# Substitutions in a minibinder against a Spirosoma response regulator

The target is a response regulator from Spirosoma, or possibly one domain of it.

Target sequence: MSLNPTSGPRFPILLVEDDLAIIDIIQRATRACFPEADIIAISTFEEAVVYLYNLEGKGPRLLLLDVFLAGGQTGLDFLQLLKAHPLGKLLPAIVLSQSARHVKDAYQLGAAAYFTKPFSFPDWKQFMLDLRLFWYETATLPQTYFERQQELLHG

Starting binder sequence: SIEELLEKLKEIIKNIENYTLEDILEKAKEVKKYKDKPEFTIGVWAIGYLLSHFEDQEEIVEILLIFHQ

Computed backbone of the complex, before any changes:
């Protein structure tokens, strides 16, 4: 018995978010409304930096980024570092926040969009459906290929 | 209609080299008119995607800020 595993290409989404309940909601909404997506959830600035500099091969196609992270550094600090990266700067970044106070800063750092976090599970499902309709089905995103250019970090 | 606008944005995406930041600003103003419609989010993402192909960061930021006025 052979299985046919393909129903459509995978769409890796990097999620930088420290609220485990929000991560769980996004993962559930993704399974329901954007099944081609693979959520790569990272909850700290330090883990996000390690992820970026240790990527090999195809990277994520989209970044969902919370402005506030636990600890001393923020999601915007990560965005700044990402946009200085020669391949990371090609990754579209959607910033999610509970307020509009950092909108201009986020755009100045290269965010593609800035939205208020949805309040309910149905709204998260609609958000993921809209992500699929635009970013998966409509936009032509460059394939980024990460190499071990950062071997200096490892010696 | 919003559907016509979204189809136009898709055409612009395919032919971005033929459009200017002023053209994109015009479309962003059209998208803003649909702020209370479900399709507004997709319009905002389309504008952000188009703007990623340009380099004048001050103008890009000003265009994106219209969605928050």

All structures and binding effects described here came from computation rather than measurement.

## The patches around target F134 and Y107

The first variant carried Y49E in binder helix 3, where the tyrosine lay against target F134, W135, A139, T140 and L141 and hydrogen-bonded to the T140 backbone. It ranked lower than the starting design, which remained the parent sequence. No reliable binding geometry emerged, probably because a short, charged glutamate cannot cover this largely nonpolar patch.

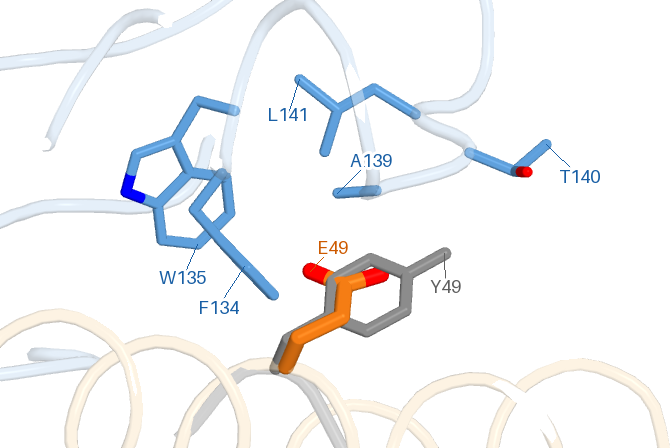
Binder Y49E is overlaid on the earlier design's pose beside target F134, W135 and L141, with the old side chain gray, the new one orange and target residues blue. These views use one predicted model apiece and draw its polar contacts as dashes; the text counts only contacts that most of the models share.

Y49R replaced the same ring and its contacts with a long, positive side chain. This too was predicted to be deleterious, and the binder's placement was uncertain. With both charges faring poorly, the patch seemed to prefer an uncharged ring.

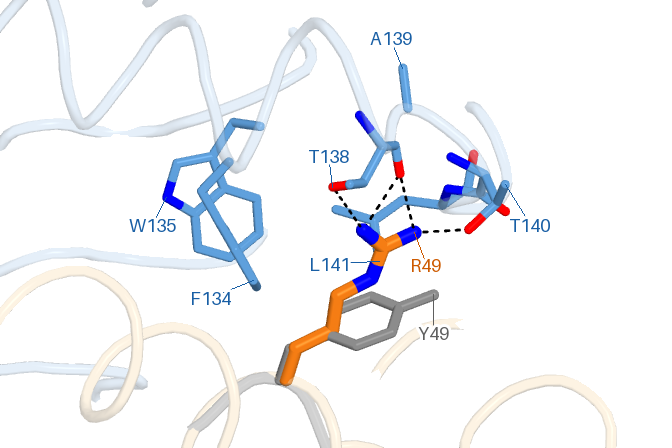
Binder Y49R is shown with target F134, W135, T140 and L141.

In binder helix 4, L64F enlarged a leucine that touched target Y107. The substitution was predicted to be neutral and was not kept. Phenylalanine reached target A112 as well as Y107, but contacts from binder Y49 to target L141 and binder L65 to target Y107 disappeared, perhaps cancelling the gain.

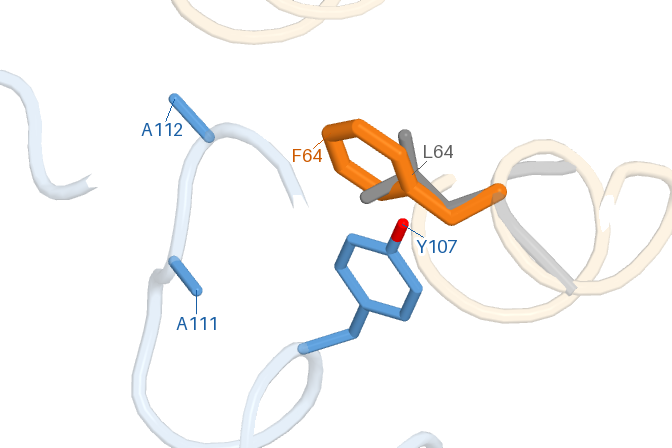
Binder L64F is shown with target Y107, A111 and A112.

A46E changed a helix 3 alanine that rested on target F134. The variant was inferior by the score and had no dependable docking arrangement. A carboxylate pressed against an aromatic face would likely lose water without finding a partner.

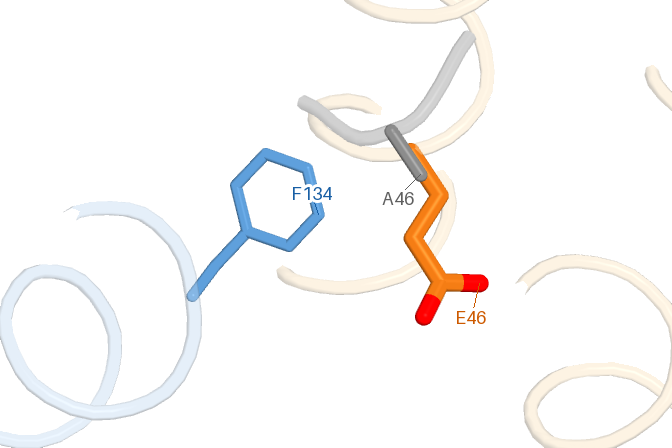
Binder A46E is shown with target F134.

## The middle of helix 3 and its neighbors

W45I and L65I were made together. Binder W45 had spanned target I94, F115, F127, D130, L131, F134 and W135, while L65 in helix 4 touched target K104 and Y107. The pair ranked far higher and became the parent sequence.

Binder I45 retained only target I94, F115 and F134, and I65 kept the leucine's partners. Binder T41 gained target F127 and D130, whereas Y49 lost its contact and hydrogen bond with target T140. Removing the bulky tryptophan may have let helix 3 settle differently, but neither substitution could be credited alone.

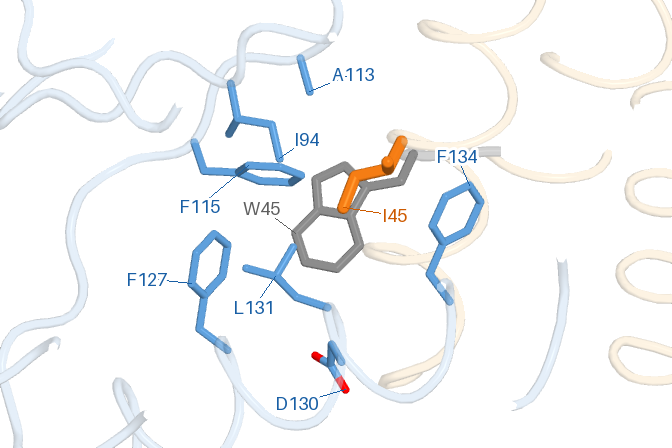
Binder W45I is shown with target I94, F115, F127 and F134.

V44Y put a ring in place of a helix 3 valine that touched target F115. It was predicted to be strongly deleterious. The tyrosine met target A113 and F115 and hydrogen-bonded to Y107 and the Y114 backbone. However, binder T41 lost target F127, and binder Q57 and I65 lost target Y107, suggesting that the ring made room at its neighbors' expense.

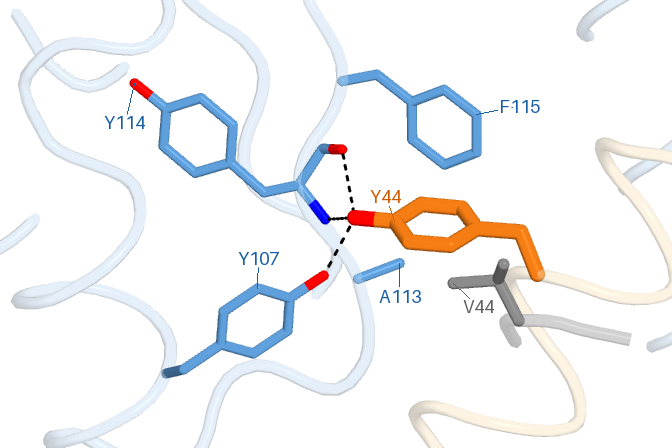
Binder V44Y is shown with target Y107, A113, Y114 and F115.

Another variant combined K10F, at a helix 1 lysine touching target T138, with A46K, at the alanine against target F134. It ranked far lower, and no trustworthy complex was obtained. Lysine may have crowded F134, although its effect could not be separated from that of K10F.

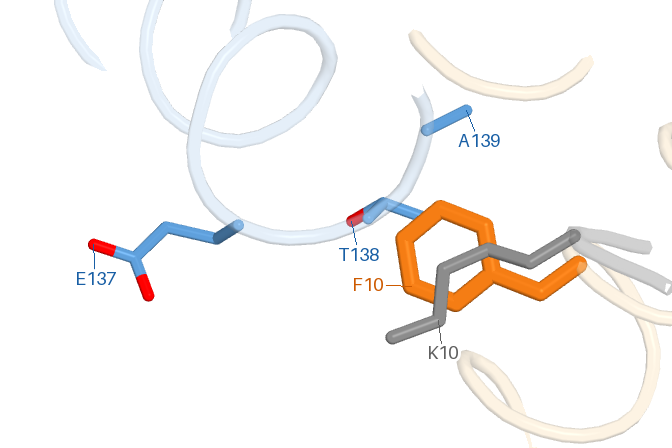
Binder K10F is overlaid on the earlier design's pose near target E137, T138 and A139.

G48P replaced a helix 3 glycine that only grazed target A112. By the score, this variant was far inferior. Proline touched target Y107 and A113, while binder I45 exchanged target I94 for D130 and L131, and binder Y49 lost target L141. Proline lacks the backbone NH needed within a helix, so it plausibly distorted this central segment.

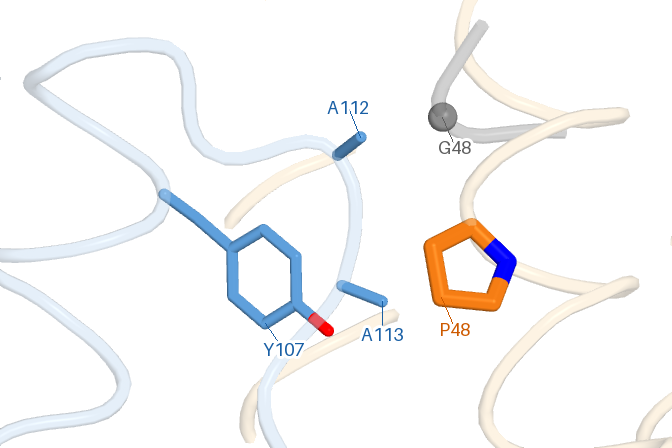
Binder G48P is shown with target Y107, A112 and A113.

Y49K removed the tyrosine, which in the model of this parent sequence touched target P92, L141 and P142. The variant ranked far lower. The binder shifted, with K49 lying on target F134 and W135 and binder I45 losing target I94 and F134. As with glutamate and arginine, a flexible charged chain seemed a poor substitute for the ring.

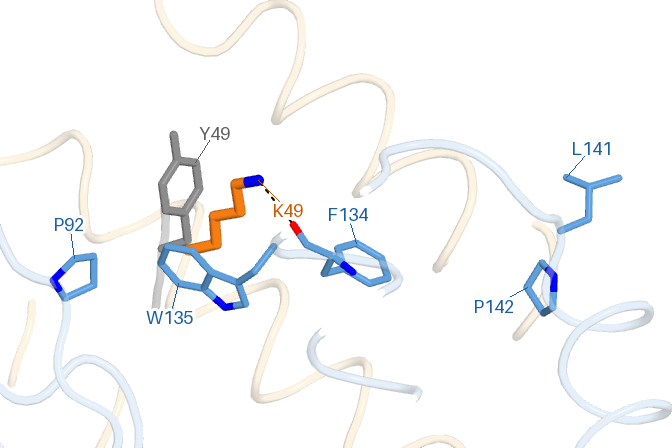
Binder Y49K is shown with target P92, F134, W135, L141 and P142.

## Side chains facing target F134, F115 and Y107

A46M and V61Y enlarged both the alanine on target F134 and a helix 4 valine on target Y107 and Q108. Together they were predicted to be deleterious. Binder M46 touched target E137 instead of F134, Y61 traded target Q108 for K104, and binder Q57 lost its hydrogen bond to the target Y107 backbone. Either larger residue might have disturbed the fit.

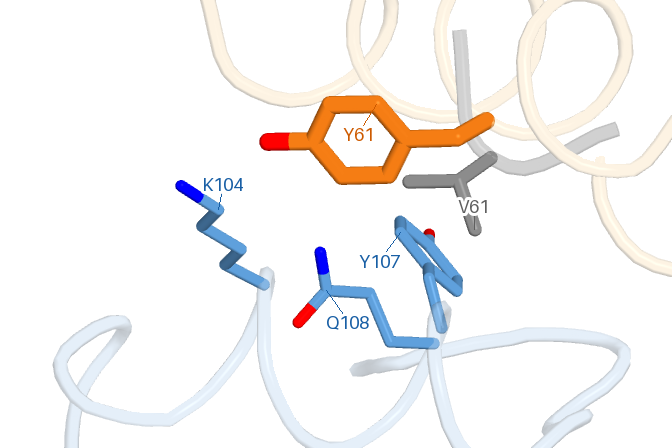
Binder V61Y is shown with target K104, Y107 and Q108.

V44F returned to the valine beside target F115. The variant was far inferior by the score, with no well-defined binding mode. Phenylalanine lacks tyrosine's hydroxyl, so the bulk of the ring was the likely problem in both cases.

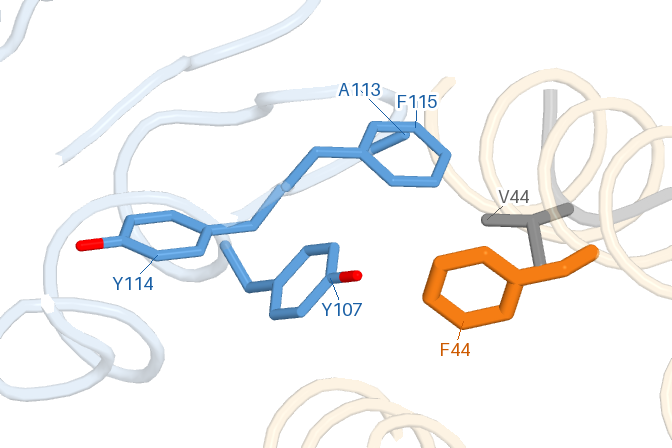
Binder V44F is shown with target Y107, A113, Y114 and F115.

With A46R, the methyl group against target F134 gave way to a long cation. This ranked far lower, and the binder could not be placed with confidence. Since glutamate had also ranked lower, limited space seemed a better explanation than the sign of the charge.

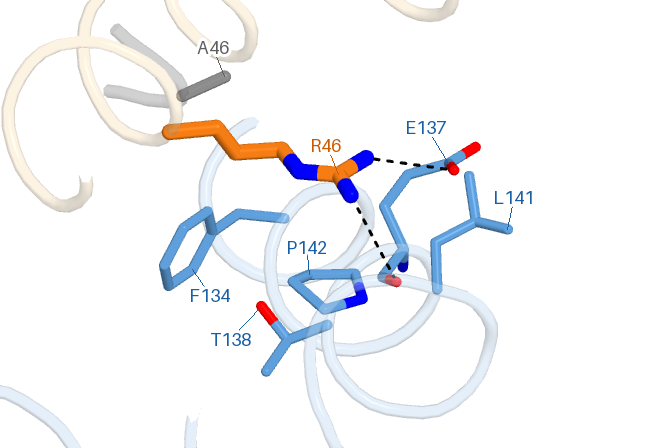
Binder A46R is shown with target F134, E137 and T138.

L64D and I65D altered adjacent helix 4 residues, both touching target Y107, with I65 also meeting target K104. The combination was predicted to be strongly deleterious and gave no convincing complex. Two aspartates probably stripped nonpolar cover from Y107 and may have weakened the helix, despite the nearby positive charge of K104.

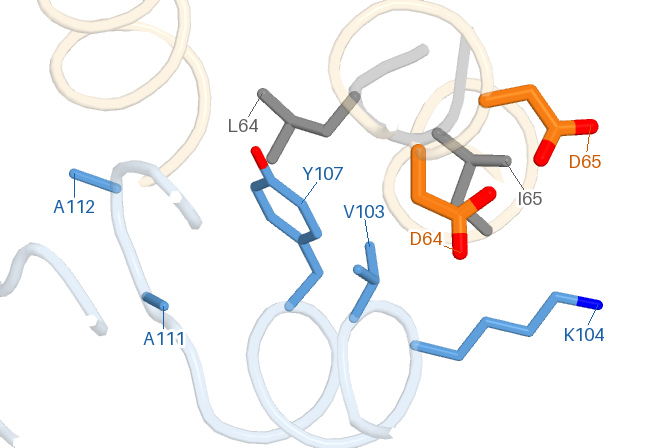
Binder L64D and I65D are shown with target V103, K104 and Y107.

A46N placed an uncharged amide where alanine met target F134. It ranked far lower, even though asparagine kept that contact. A modest increase in size and polarity apparently sufficed to spoil the fit, and asparagine also suits helices less well than alanine.

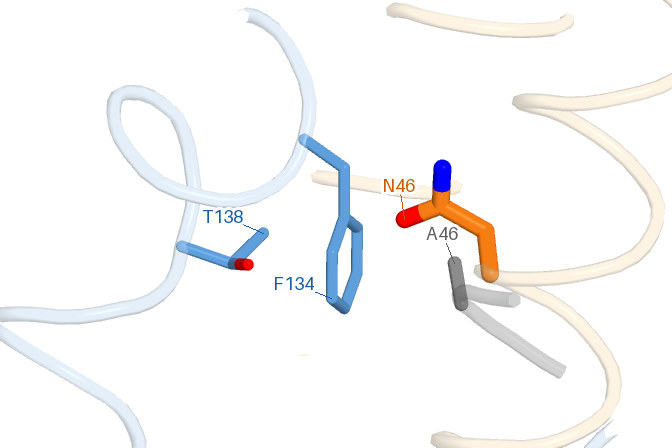
Binder A46N is shown with target F134 and T138.

## Helix 2 and the binding face

K27F changed a lysine in binder helix 2 that had no consistent contact with the target. It was superior by the score and was carried into the parent sequence. The phenylalanine made no consistent contact either, although binder L9 gained target F134. An indirect effect on helix packing was possible, but the contacts did not explain the result.

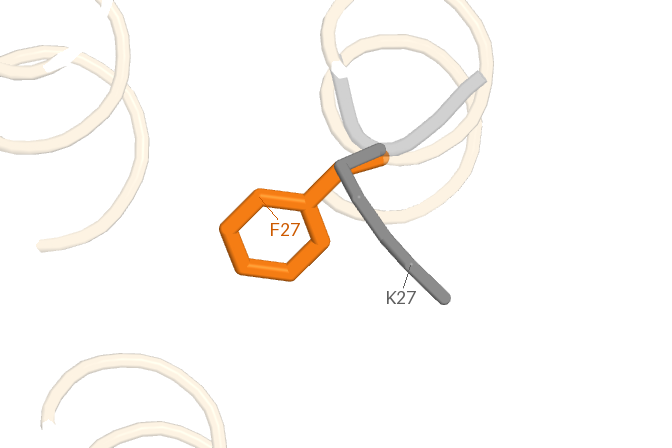
Binder K27F is shown with no target residue close enough to be drawn.

I45F replaced the isoleucine that now touched target F115, F134 and W135. The substitution was predicted to be beneficial and joined the parent sequence. Phenylalanine added target I94, F127, D130 and L131, and binder Y49 regained its hydrogen bond to the target T140 backbone. The ring likely filled this mostly hydrophobic pocket better than isoleucine, reaching the original tryptophan's partners with less bulk. Phenylalanine and tryptophan were never compared directly, however.

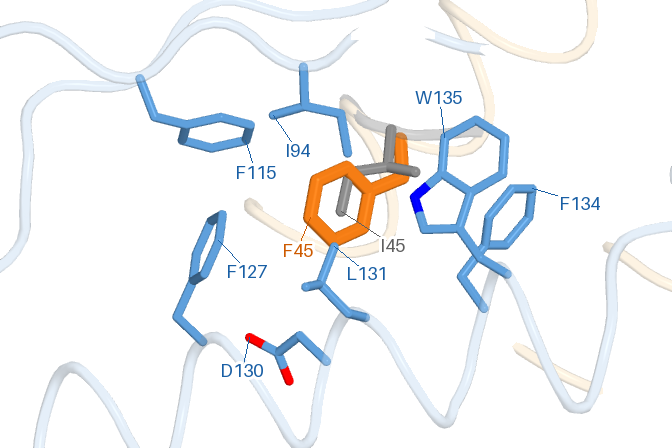
Binder I45F is shown with target I94, F115, F127, L131, F134 and W135.

L64K introduced a charge at the leucine lying on target Y107. The variant ranked lower and was set aside. Lysine kept Y107 and hydrogen-bonded to the target A111 backbone, but binder Q57 lost its bond to the target Y107 backbone and binder T41 lost target F127. Given that phenylalanine was tolerated, this site seemed to prefer nonpolar cover to an extra hydrogen bond.

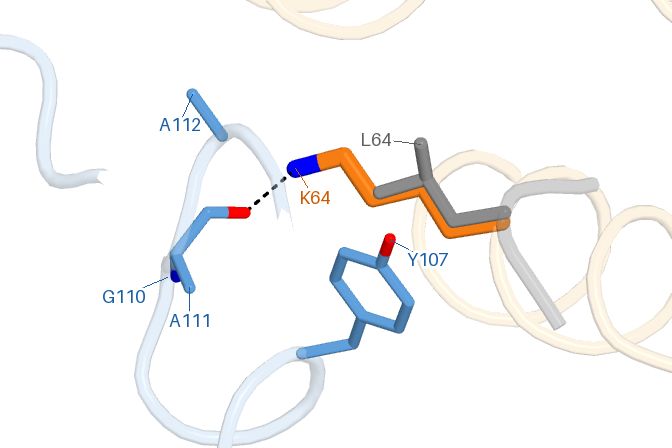
Binder L64K is shown with target Y107, G110 and A111.

I42V and A46S shortened a helix 3 isoleucine touching target D130, L133 and F134 and added a hydroxyl to the alanine on F134. The pair was far inferior by the score. Binder V42 no longer reached target L133, S46 stayed on F134, and binder I13 lost target F134 and T138. Thinner packing, buried polarity or both may have been responsible.

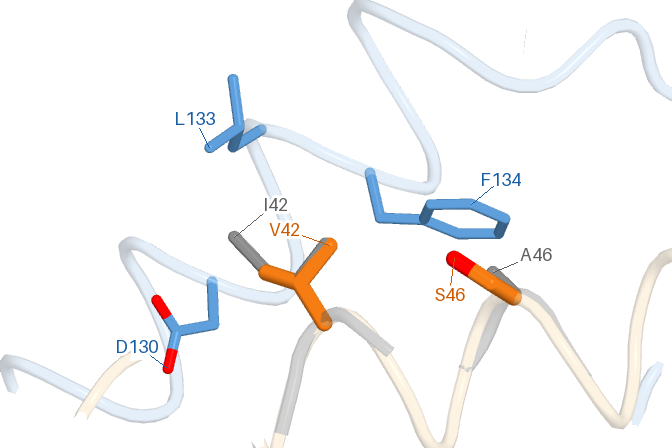
Binder I42V and A46S are shown with target D130, L133 and F134.

## The interface as a whole

The best design differed from the start by K27F, W45F and L65I. It ranked far higher than the starting binder, and its interface was predicted with confidence.

Final binder sequence: SIEELLEKLKEIIKNIENYTLEDILEFAKEVKKYKDKPEFTIGVFAIGYLLSHFEDQEEIVEILIIFHQ

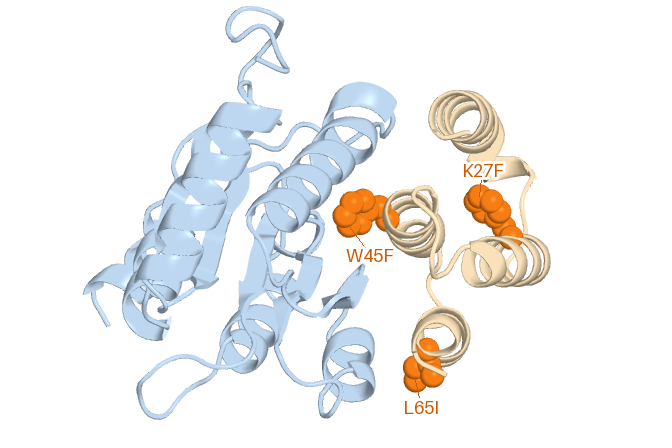
The final complex is shown with the target pale blue, the binder pale orange and the side chains that differ from the start as orange spheres.

The predictions favored a largely nonpolar face centered on binder helix 3. Phenylalanine suited binder position 45, in the pocket lined by target I94, F115, F127, L131, F134 and W135, and tyrosine suited position 49, where it covered the adjoining patch and bonded to the target T140 backbone. Around them, the models preferred compact valine at 44 and alanine at 46, with isoleucine retained at 42.

Binder helix 4 covered target Y107 through V61, L64, I65 and H68, with hydrogen bonds from Q57 and H68. Binder L6, L9, K10 and I13 lined target L133, F134 and T138, while F27 was favored for reasons that remained unclear.

The predictions argued against rings at binder position 44, larger or polar residues at 46, proline at 48, and charges at 49 or 64. New hydrogen bonds did not pay off when they came with the loss of existing contacts.